Mutations in a nanobody directed at a Vgr protein OB-fold domain

The target is a Gp5/type VI secretion system Vgr OB-fold domain-containing protein from unclassified Chloroflexota, possibly one domain of it: MIDQALDTSIADLSEQSSSRFWGKYRGLVQSVKDDDRLGRITVLVPSVYGDEESPPALPAWPFAGDKHGFVFLPEKGDGVWIEFEGGDPSLPIWSGAWFAKKEMPDEAAEKKRVLISSAGLKVILDDDDTKLQLLNGDKGEITIAKDGITIRFGSTKIVLDDSGVAINGTAMTVKT

The starting binder is a 112-residue nanobody (VHH): EVQLVESGGGLVQAGGSLRLSCVASGIMSDDYFMAWYRQPPGNERDWVATIYRYFEEYADSVKGRFTVSRDNAKNTLYLQMNSLEPEDTATYYCWDFGRKIWGQGTLVTVSS

Computed backbone of the complex, before any changes:
């Protein structure tokens, strides 16, 4: 009696495991096209879909609503985490990302939090130097640091500090 | 065009080992998405192992026994198969996700 009940339960769990996909899976982004603008993507998940791409996967955004939200679509080839509604492989959800080796941005470090786009636009929170930066390449910069604020394009700059405002060094100054 | 050619299959007794090779006629990159699949006689193709850029994944049935690896200088993907069981009998294929091409397959027969 008890052994038969255990055998039936084991068989049910085995069948459920073979037909349902629980937990997180690594996906590689195949397409981000979504005409309905729901943030859906398609992914490669070989252990689930073999050599086929997934159905459209819905995003799990950290913040979303009517005309507001946190929207960062991945690009083809990016690593994402995939899970399935009720373990159903026809209902994938993408939620978050992973870096392959050598993909981590060079600016990132234990004490540097970064947001960097694929074109190299950067937001950097540098806790070691206690500064916040917005960067576009080597020319465009806004830096808020402990000792002052700098707005720069190439050699042209505005510096604000305890002494006042300086434009291009001593070319124009306004003392406190 | 790029072609994939598997080799290294054959007859082996249970508990034995084989190393399969998949040679590409083109350049393999560090970012390649490739996999090993197998087709048991009279059955559908099953996923065996995948190598993403720098990560590896394995089917539960082969985890701990099989290892996928690559040698970019030789344009070759490997599958090291240890502790082989009769259930591992199949034609083994390599698959290139980026180019969507299969190799021709290599037969592995594991006798009890």
């Amino acid at each position: 009696m008890i052994d038969q009940a255990l055998d039936t339960s084991i068989a049910d769990l085995s069948e459920q495991s073979s037909s349902r996909f629980w937990g997180k899976y690594r996906g590689l982004v195949q397409s981000v096209k979504d005409d309905d603008r729901l943030g859906r993507i398609t992914v490669l998940v070989p252990s689930v879909y073999g050599d086929e791409e997934s159905p459209p996967a819905l995003p799990a955004w950290p913040f979303a609503g009517d005309k507001h939200g946190f929207v960062f679509l991945p690009e083809k080839g990016d690593g994402v985490w995939i899970e399935f509604e009720g373990g159903d492989p026809s209902l994938p959800i993408w939620s978050g990302a992973w870096f392959a080796k050598k993909e981590m941005p060079d600016e990132a470090a234990e004490k540097k939090r970064v947001l960097i786009s694929s074109a190299g636009l950067k937001v950097i929170l540098d806790d070691d130097d206690t500064k916040l930066q917005l960067l576009n390449g080597d020319k465009g910069e806004i830096t808020i640091a402990k000792d002052g604020i700098t707005i720069r394009f190439g050699s042209t700059k505005i510096v604000l500090d305890d002494s006042g405002v300086a434009i291009n060094g001593t070319a124009m100054t306004v003392k406190t | 065009e790029v072609q994939l050619v598997e080799s290294g299959g054959g007859l082996v007794q249970a508990g034995g080992s084989l190393r399969l090779s998949c040679v590409a006629s083109g350049i393999m990159s560090d970012d390649y998405f490739m996999a090993w699949y197998r087709q048991p006689p009279g059955n559908e193709r099953d996923w065996v192992a995948t190598i993403y850029r720098y990560f590896e994944e394995y089917a539960d049935s082969v985890k701990g026994r099989f290892t996928v690896s690559r040698d970019n200088a030789k344009n070759t993907l490997y599958l090291q198969m240890n502790s082989l069981e009769p259930e591992d009998t199949a034609t083994y294929y390599c698959w290139d996700f980026g180019r969507k091409i299969w190799g021709q397959g290599t037969l592995v027969t594991v006798s009890s």

The target site comprises strand residues Arg26, Leu28, Leu44 and Gly77, helical residues Pro46 and Ser47, and loop residues Gly50, Asp51, Glu52, Lys76, Trp98 and Ala100 to Glu103. Numbering is sequential along each chain and follows no antibody scheme. All structures and binding effects described here are computed, not measured.

Mutations always refer to the binder. Each variant is made from, and compared with, the best design so far, called the current lead. At first this is the starting nanobody, which has no reliably modelled position on the target.

Variant 1. Introduced into the binder, F33W/Y54Q gives a predicted affinity that is compromised. The pair enlarges an aromatic side chain in CDR1 and replaces a CDR2 ring with a flexible amide. Neither parent nor variant docks convincingly, so contacts cannot explain the decline.

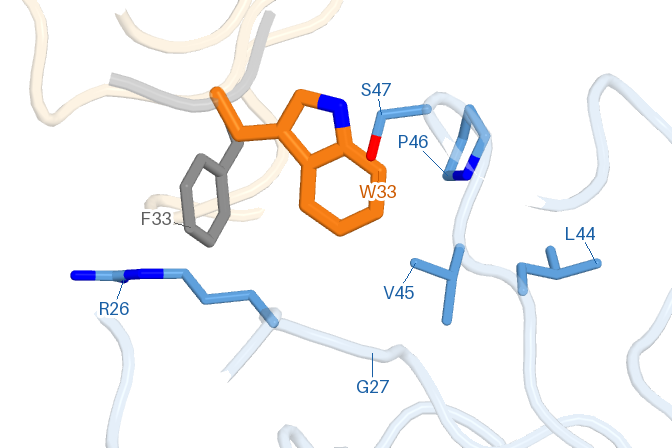
F33W near target Arg26, Leu44, Pro46 and Ser47, with the parent laid onto the variant's pose, the old side chain in gray, the new in orange and target residues in blue. Here and below, any dashes link polar atoms that lie close in one sampled model; only those that persist from model to model count as bonds in the text.

Variant 2. The binder is altered by Y54F/F97Y, and its predicted grip on the target is thereby loosened. A hydroxyl is removed in CDR2 and another added in CDR3, with both rings retained. The placement remains uncertain, and the effects of the two mutations cannot be separated.

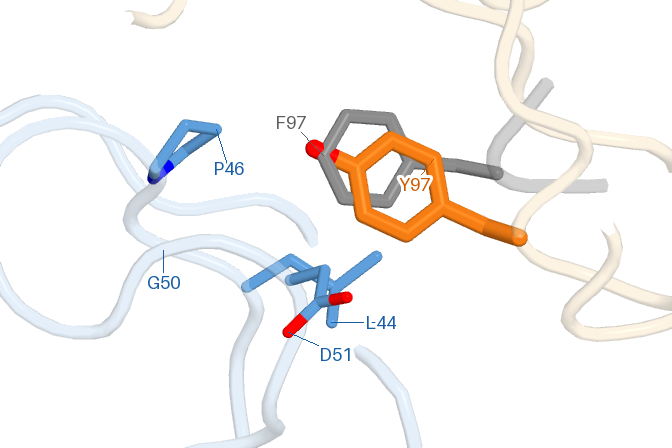
F97Y with target Leu44, Pro46, Gly50 and Asp51.

Variant 3. Predicted affinity annotation (F33Y/F97L): decline from the current lead. Binder position 33 gains a hydroxyl, while position 97 trades its flat ring for a branched aliphatic group. Again there is no dependable binding geometry to interpret, and the starting sequence is kept.

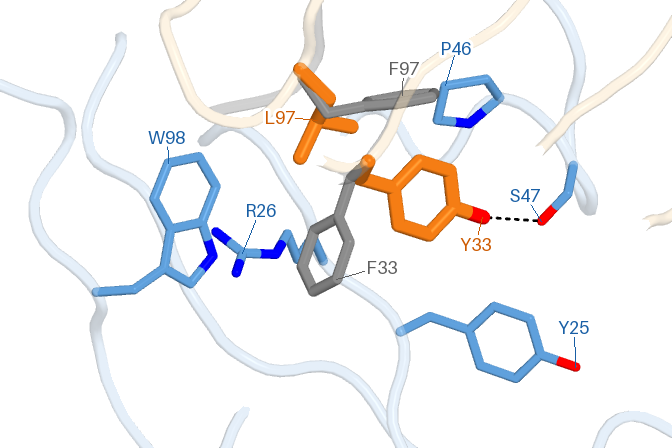
F33Y/F97L near target Tyr25, Arg26, Pro46 and Trp98, with the parent laid onto the variant's pose.

Variant 4. The thing to know about Y52H/Y54N/F97Y is that it greatly strengthens the predicted interaction with the target. A well-defined complex now appears. In CDR2, His52 rests against target Leu28 and Gly77, and Asn54 lies along target Lys101 and hydrogen-bonds to its backbone. In CDR3, Tyr97 contacts target Leu44 and Asp51 and hydrogen-bonds to the backbone of Gly50.

The smaller CDR2 residues may let that loop settle closer to the target, and bonds to main-chain atoms could help fix its orientation. No single mutation can be credited, although variant 2 shows that F97Y does not guarantee a gain. All three are carried forward in the new current lead.

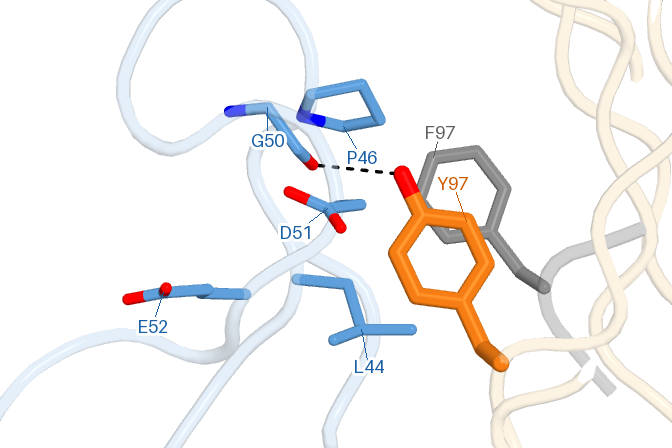
F97Y with target Leu44, Pro46, Gly50, Asp51 and Glu52.

Variant 5. Predicted affinity class for R53I/F55L/Y97H: severely compromised. In the current lead, binder Arg53 grazes target Lys76, Gly77, Asp78 and Glu103, while Phe55 lies against target Arg26, Leu28 and Trp98. The variant removes a positive charge near two acids, takes the ring from position 55 and shortens the side chain that reaches Gly50. The defined binding mode disappears, and any of these changes could be responsible.

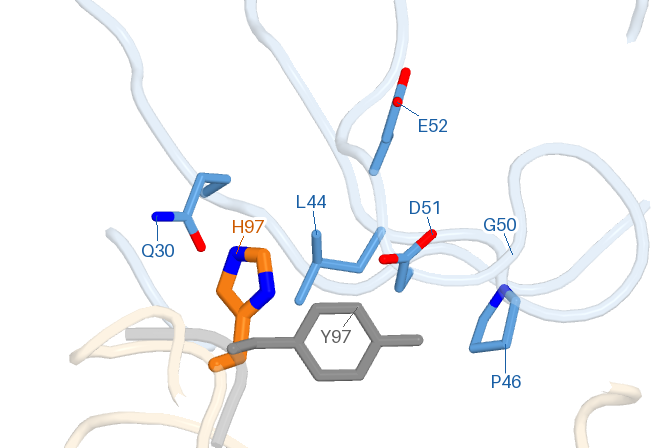
Y97H near target Leu44, Pro46, Gly50 and Asp51, with the variant laid onto the parent's pose.

Variant 6. Introduced into the binder, G98N gives a predicted affinity that is improved. Gly98 of CDR3 has no persistent contact with the target, and Asn98 only brushes target Lys76. So light a touch hardly explains the gain. Because asparagine allows fewer backbone conformations than glycine, it may instead steady the loop next to Tyr97. G98N is incorporated into the current lead.

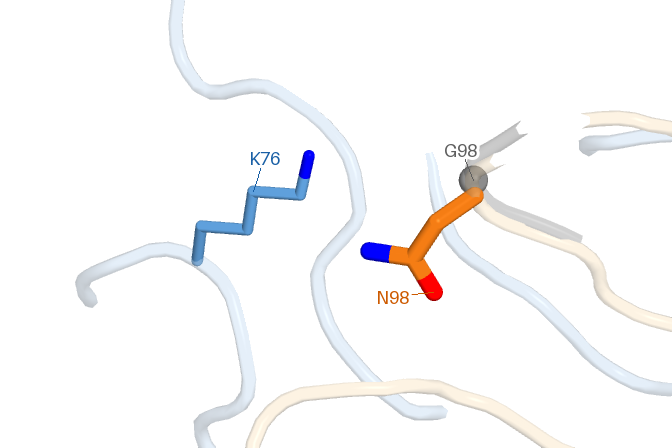
G98N with target Lys76.

Variant 7. The binder is altered by M28L, and its predicted grip on the target stays about as it was. Neither methionine nor leucine at this CDR1 position makes lasting contact with the target. An exchange of similarly sized hydrophobic residues away from the interface would be expected to matter little. The current lead retains Met28.

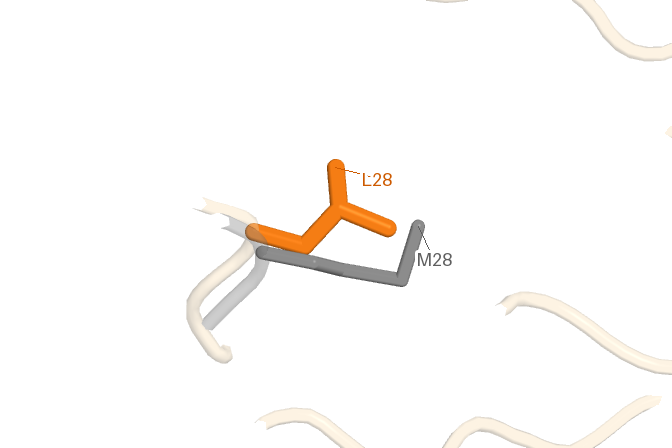
M28L, with no target residue close enough to be drawn.

Variant 8. Predicted affinity annotation (F33L/N54Q/Y97L): steep decline from the current lead. Before mutation, binder Phe33 spans target Leu28, Leu44, Lys76 and Gly77, and Asn54 and Tyr97 each bond to the target backbone. Glutamine moves the amide at position 54 one carbon farther out, and leucine at 97 offers neither ring nor hydroxyl. The variant can no longer be placed reliably, and with three contact points changed the loss cannot be apportioned.

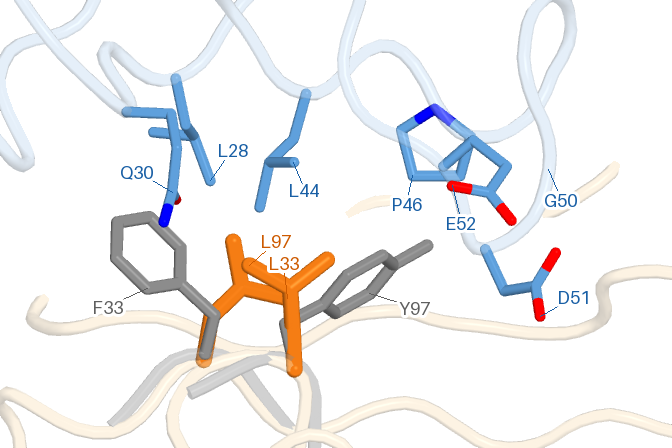
F33L/Y97L near target Leu28, Leu44, Gly50 and Asp51, with the variant laid onto the parent's pose.

Variant 9. The thing to know about F33L is that it greatly weakens the predicted interaction with the target. The complex is still defined, and binder Leu33 keeps the contacts with target Leu28 and Leu44 but loses those with Lys76 and Gly77. These losses need not be the cause, since the shape of leucine may simply fit poorly here. Hydrophobicity alone is evidently insufficient, and this mutation could account for much of the decline in variant 8.

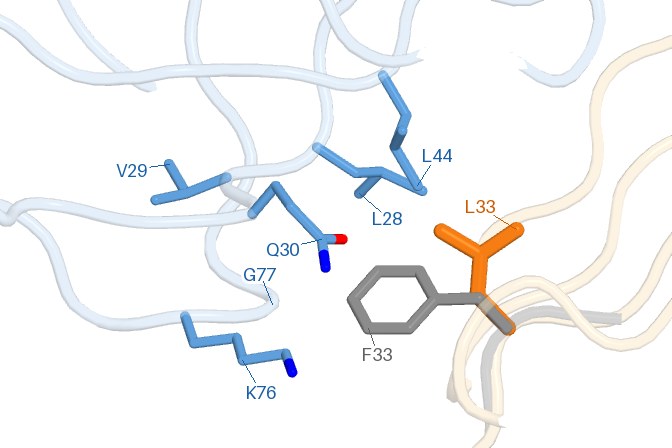
F33L with target Leu28, Leu44, Lys76 and Gly77.

Variant 10. Predicted affinity class for Y97E: severely compromised. Binder Tyr97 lays its ring against target Leu44 and Asp51 and bonds to the Gly50 backbone, whereas the glutamate variant has no trustworthy docking position. Glutamate offers little nonpolar surface, cannot ordinarily donate a hydrogen bond and would probably be repelled by target Asp51 and Glu52. As a single mutation, it establishes that the modelled interface is sensitive to position 97.

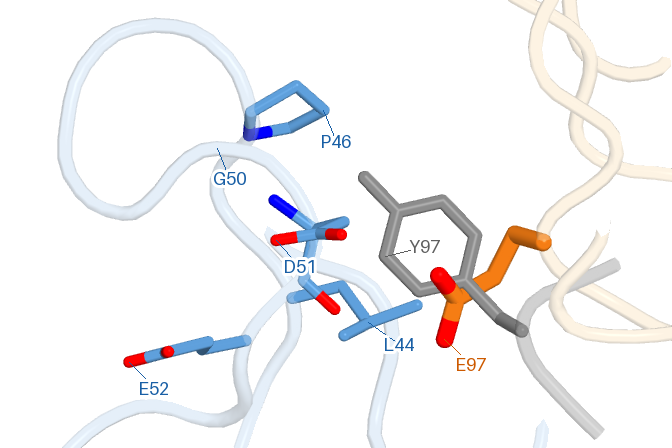
Y97E with target Leu44, Pro46, Gly50, Asp51 and Glu52.

Variant 11. Introduced into the binder, H52Y/Y97R gives a predicted affinity that is sharply reduced. The contacts of binder His52 with target Leu28 and Gly77, and those of Tyr97, give way to an uncertain placement. Arginine might seem suited to the acidic target loop, but it lacks the rigid ring that covers Leu44. The restored Tyr52 may also be too bulky, so the result does not test charge alone.

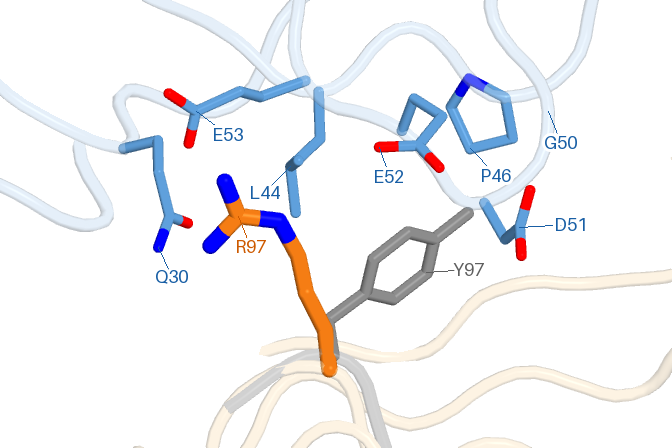
Y97R near target Leu44, Gly50, Asp51, Glu52 and Glu53, with the variant laid onto the parent's pose.

Variant 12. The binder is altered by T50A/F55W/Y97W, and its predicted grip on the target is thereby much loosened. Binder Thr50 in CDR2 has only a glancing contact with target Pro46, whereas Phe55 and Tyr97 each engage several target residues. The variant has no settled binding mode. Tryptophan may be too large at either aromatic position, though a contribution from T50A cannot be excluded.

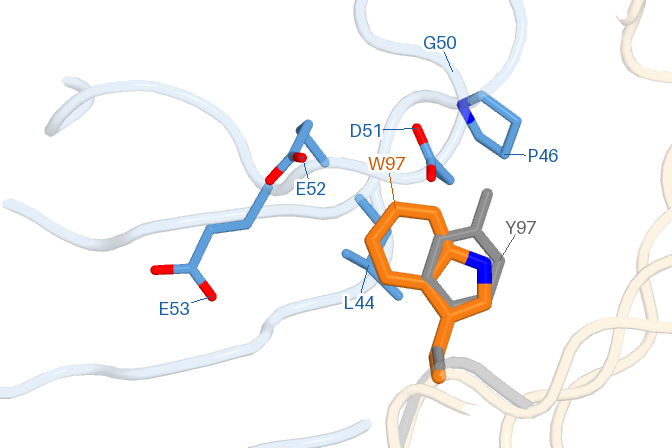
Y97W near target Leu44, Pro46, Gly50 and Asp51, with the variant laid onto the parent's pose.

Variant 13. Predicted affinity annotation (F55Y/Y97G): large decline from the current lead. F55Y adds a hydroxyl to the ring facing target Arg26, Leu28 and Trp98, while Y97G deletes the side chain facing target Leu44, Gly50 and Asp51. The complex is no longer modelled reliably. Glycine is the more drastic change and may also make CDR3 more mobile, but this variant alone cannot assign the cause.

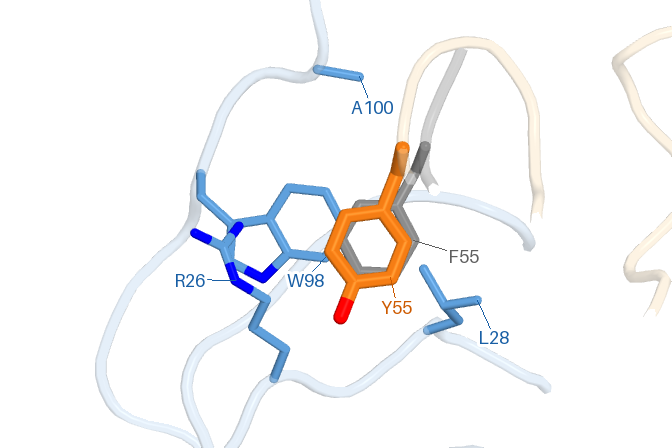
F55Y with target Arg26, Leu28, Trp98 and Ala100.

Variant 14. The thing to know about R53H/F55G is that it greatly weakens the predicted interaction with the target. In the current lead, binder Arg53 now lies against target Gly77 and forms a salt bridge with Asp78. Histidine is shorter and mostly uncharged, and glycine at 55 leaves nothing to cover target Arg26, Leu28 and Trp98. The defined placement is lost with Tyr97 still present, which suggests that CDR2 is needed as well.

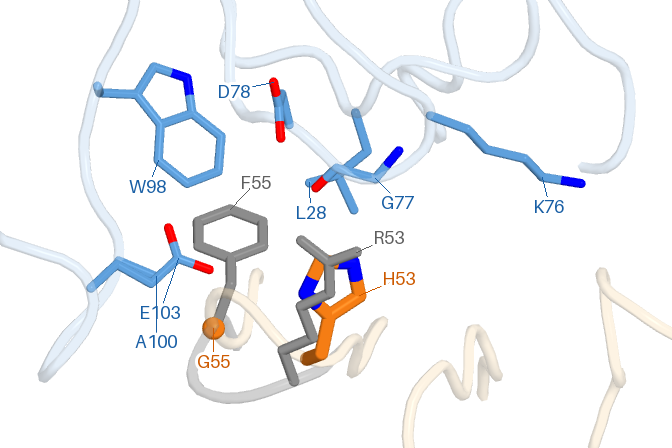
R53H/F55G near target Leu28, Gly77, Asp78, Trp98 and Glu103, with the variant laid onto the parent's pose.

Variant 15. Predicted affinity class for F33V/M34L: improved. Binder Val33 touches target Leu28 and Leu44 but gives up the contacts of Phe33 with Lys76 and Gly77. Position 34 makes no sustained target contact before or after, and Tyr97 gains packing against target Gly50.

Val33 has the same partners as Leu33 in variant 9, so those contacts do not explain the opposite outcomes. Compact, beta-branched valine may allow a closer fit, or Leu34 may adjust the binder's interior. Neither mutation is tested alone, and both pass into the current lead.

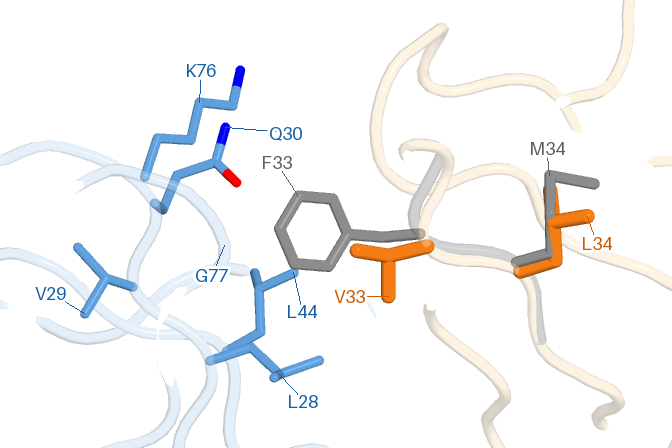
F33V/M34L with target Leu28, Leu44, Lys76 and Gly77.

Variant 16. Introduced into the binder, W95F/Y97F gives a predicted affinity that is compromised. In CDR3, Phe95 touches target Asp51 as Trp95 does. Phe97 keeps the packing against target Leu44, Gly50 and Asp51 and adds Pro46, but the hydrogen bond to the Gly50 backbone is gone. Binder Tyr37 also loses its packing against Asp51. A six-membered ring at 97 thus appears able to preserve the binding mode, while the missing hydroxyl, the smaller ring at 95, or both may explain the decline.

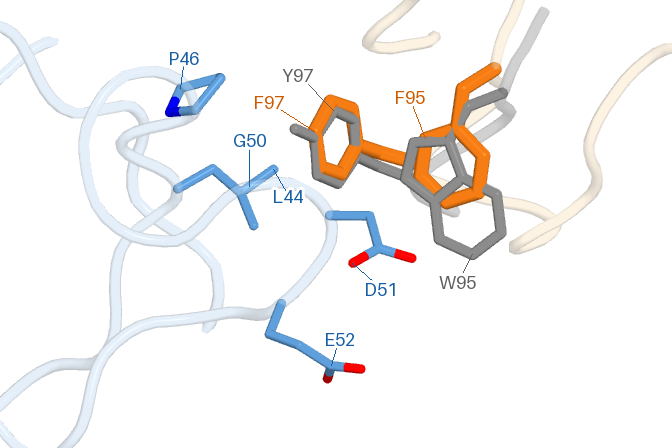
W95F/Y97F with target Leu44, Pro46, Gly50 and Asp51.

Variant 17. The binder is altered by F55Y, and its predicted grip on the target is essentially unchanged. Tyr55 meets target Arg26, Leu28 and Trp98 just as Phe55 does, and the hydroxyl finds no new partner. This points to Y97G as the likely cause of the decline in variant 13, although the parent sequences differ. The current lead keeps Phe55.

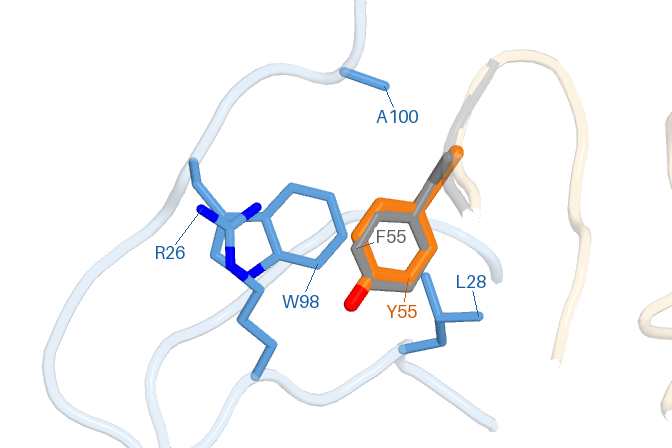
F55Y with target Arg26, Leu28, Trp98 and Ala100.

The best design overall is variant 15, which carries F33V/M34L/Y52H/Y54N/F97Y/G98N. It has a confidently modelled interface and is predicted to bind far better than the starting nanobody. Its sequence is: EVQLVESGGGLVQAGGSLRLSCVASGIMSDDYVLAWYRQPPGNERDWVATIHRNFEEYADSVKGRFTVSRDNAKNTLYLQMNSLEPEDTATYYCWDYNRKIWGQGTLVTVSS

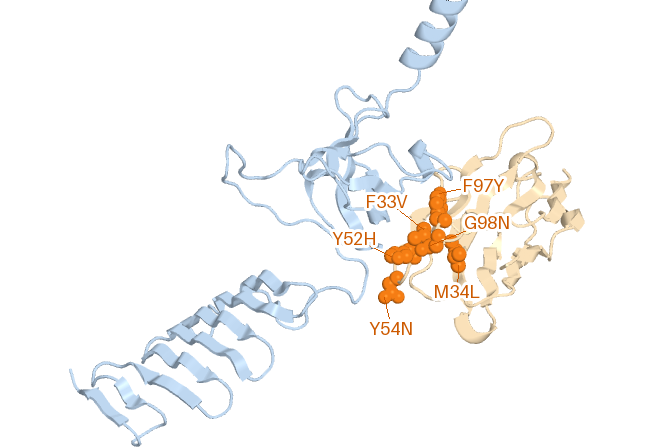
The final complex, with the target in pale blue, the binder in pale orange and side chains that differ from the start as orange spheres.

For this target, the predictions favor a binder that combines hydrophobic packing around Leu28 and Leu44 with hydrogen bonds to loop backbone. At binder position 97 they favor tyrosine, which covers target Leu44 and bonds to Gly50. Binder Trp95 and framework residues Tyr37 and Trp102 gather around target Asp51, with Tyr37 bonding to the backbone of Gly50 and Asp51, while framework Trp47 covers target Pro46 and Ser47. These framework contacts are not tested by mutation.

In CDR2, the favored arrangement places His52 against target Leu28 and Gly77 and the short amide of Asn54 beside target Lys101. Positively charged Arg53 pairs with target Glu103 in the final model, and phenylalanine or tyrosine at 55 covers target Arg26, Leu28 and Trp98. The predictions also favor compact Val33 together with Leu34, and asparagine over glycine at binder position 98.

The clearest choices to avoid are glutamate at 97 and leucine at 33 alongside Met34, each a large predicted loss as a single mutation. Every other replacement of Tyr97, and every variant that removes Arg53 or puts leucine, glycine or tryptophan at 55, also lowers predicted affinity, although these are tested only in combination.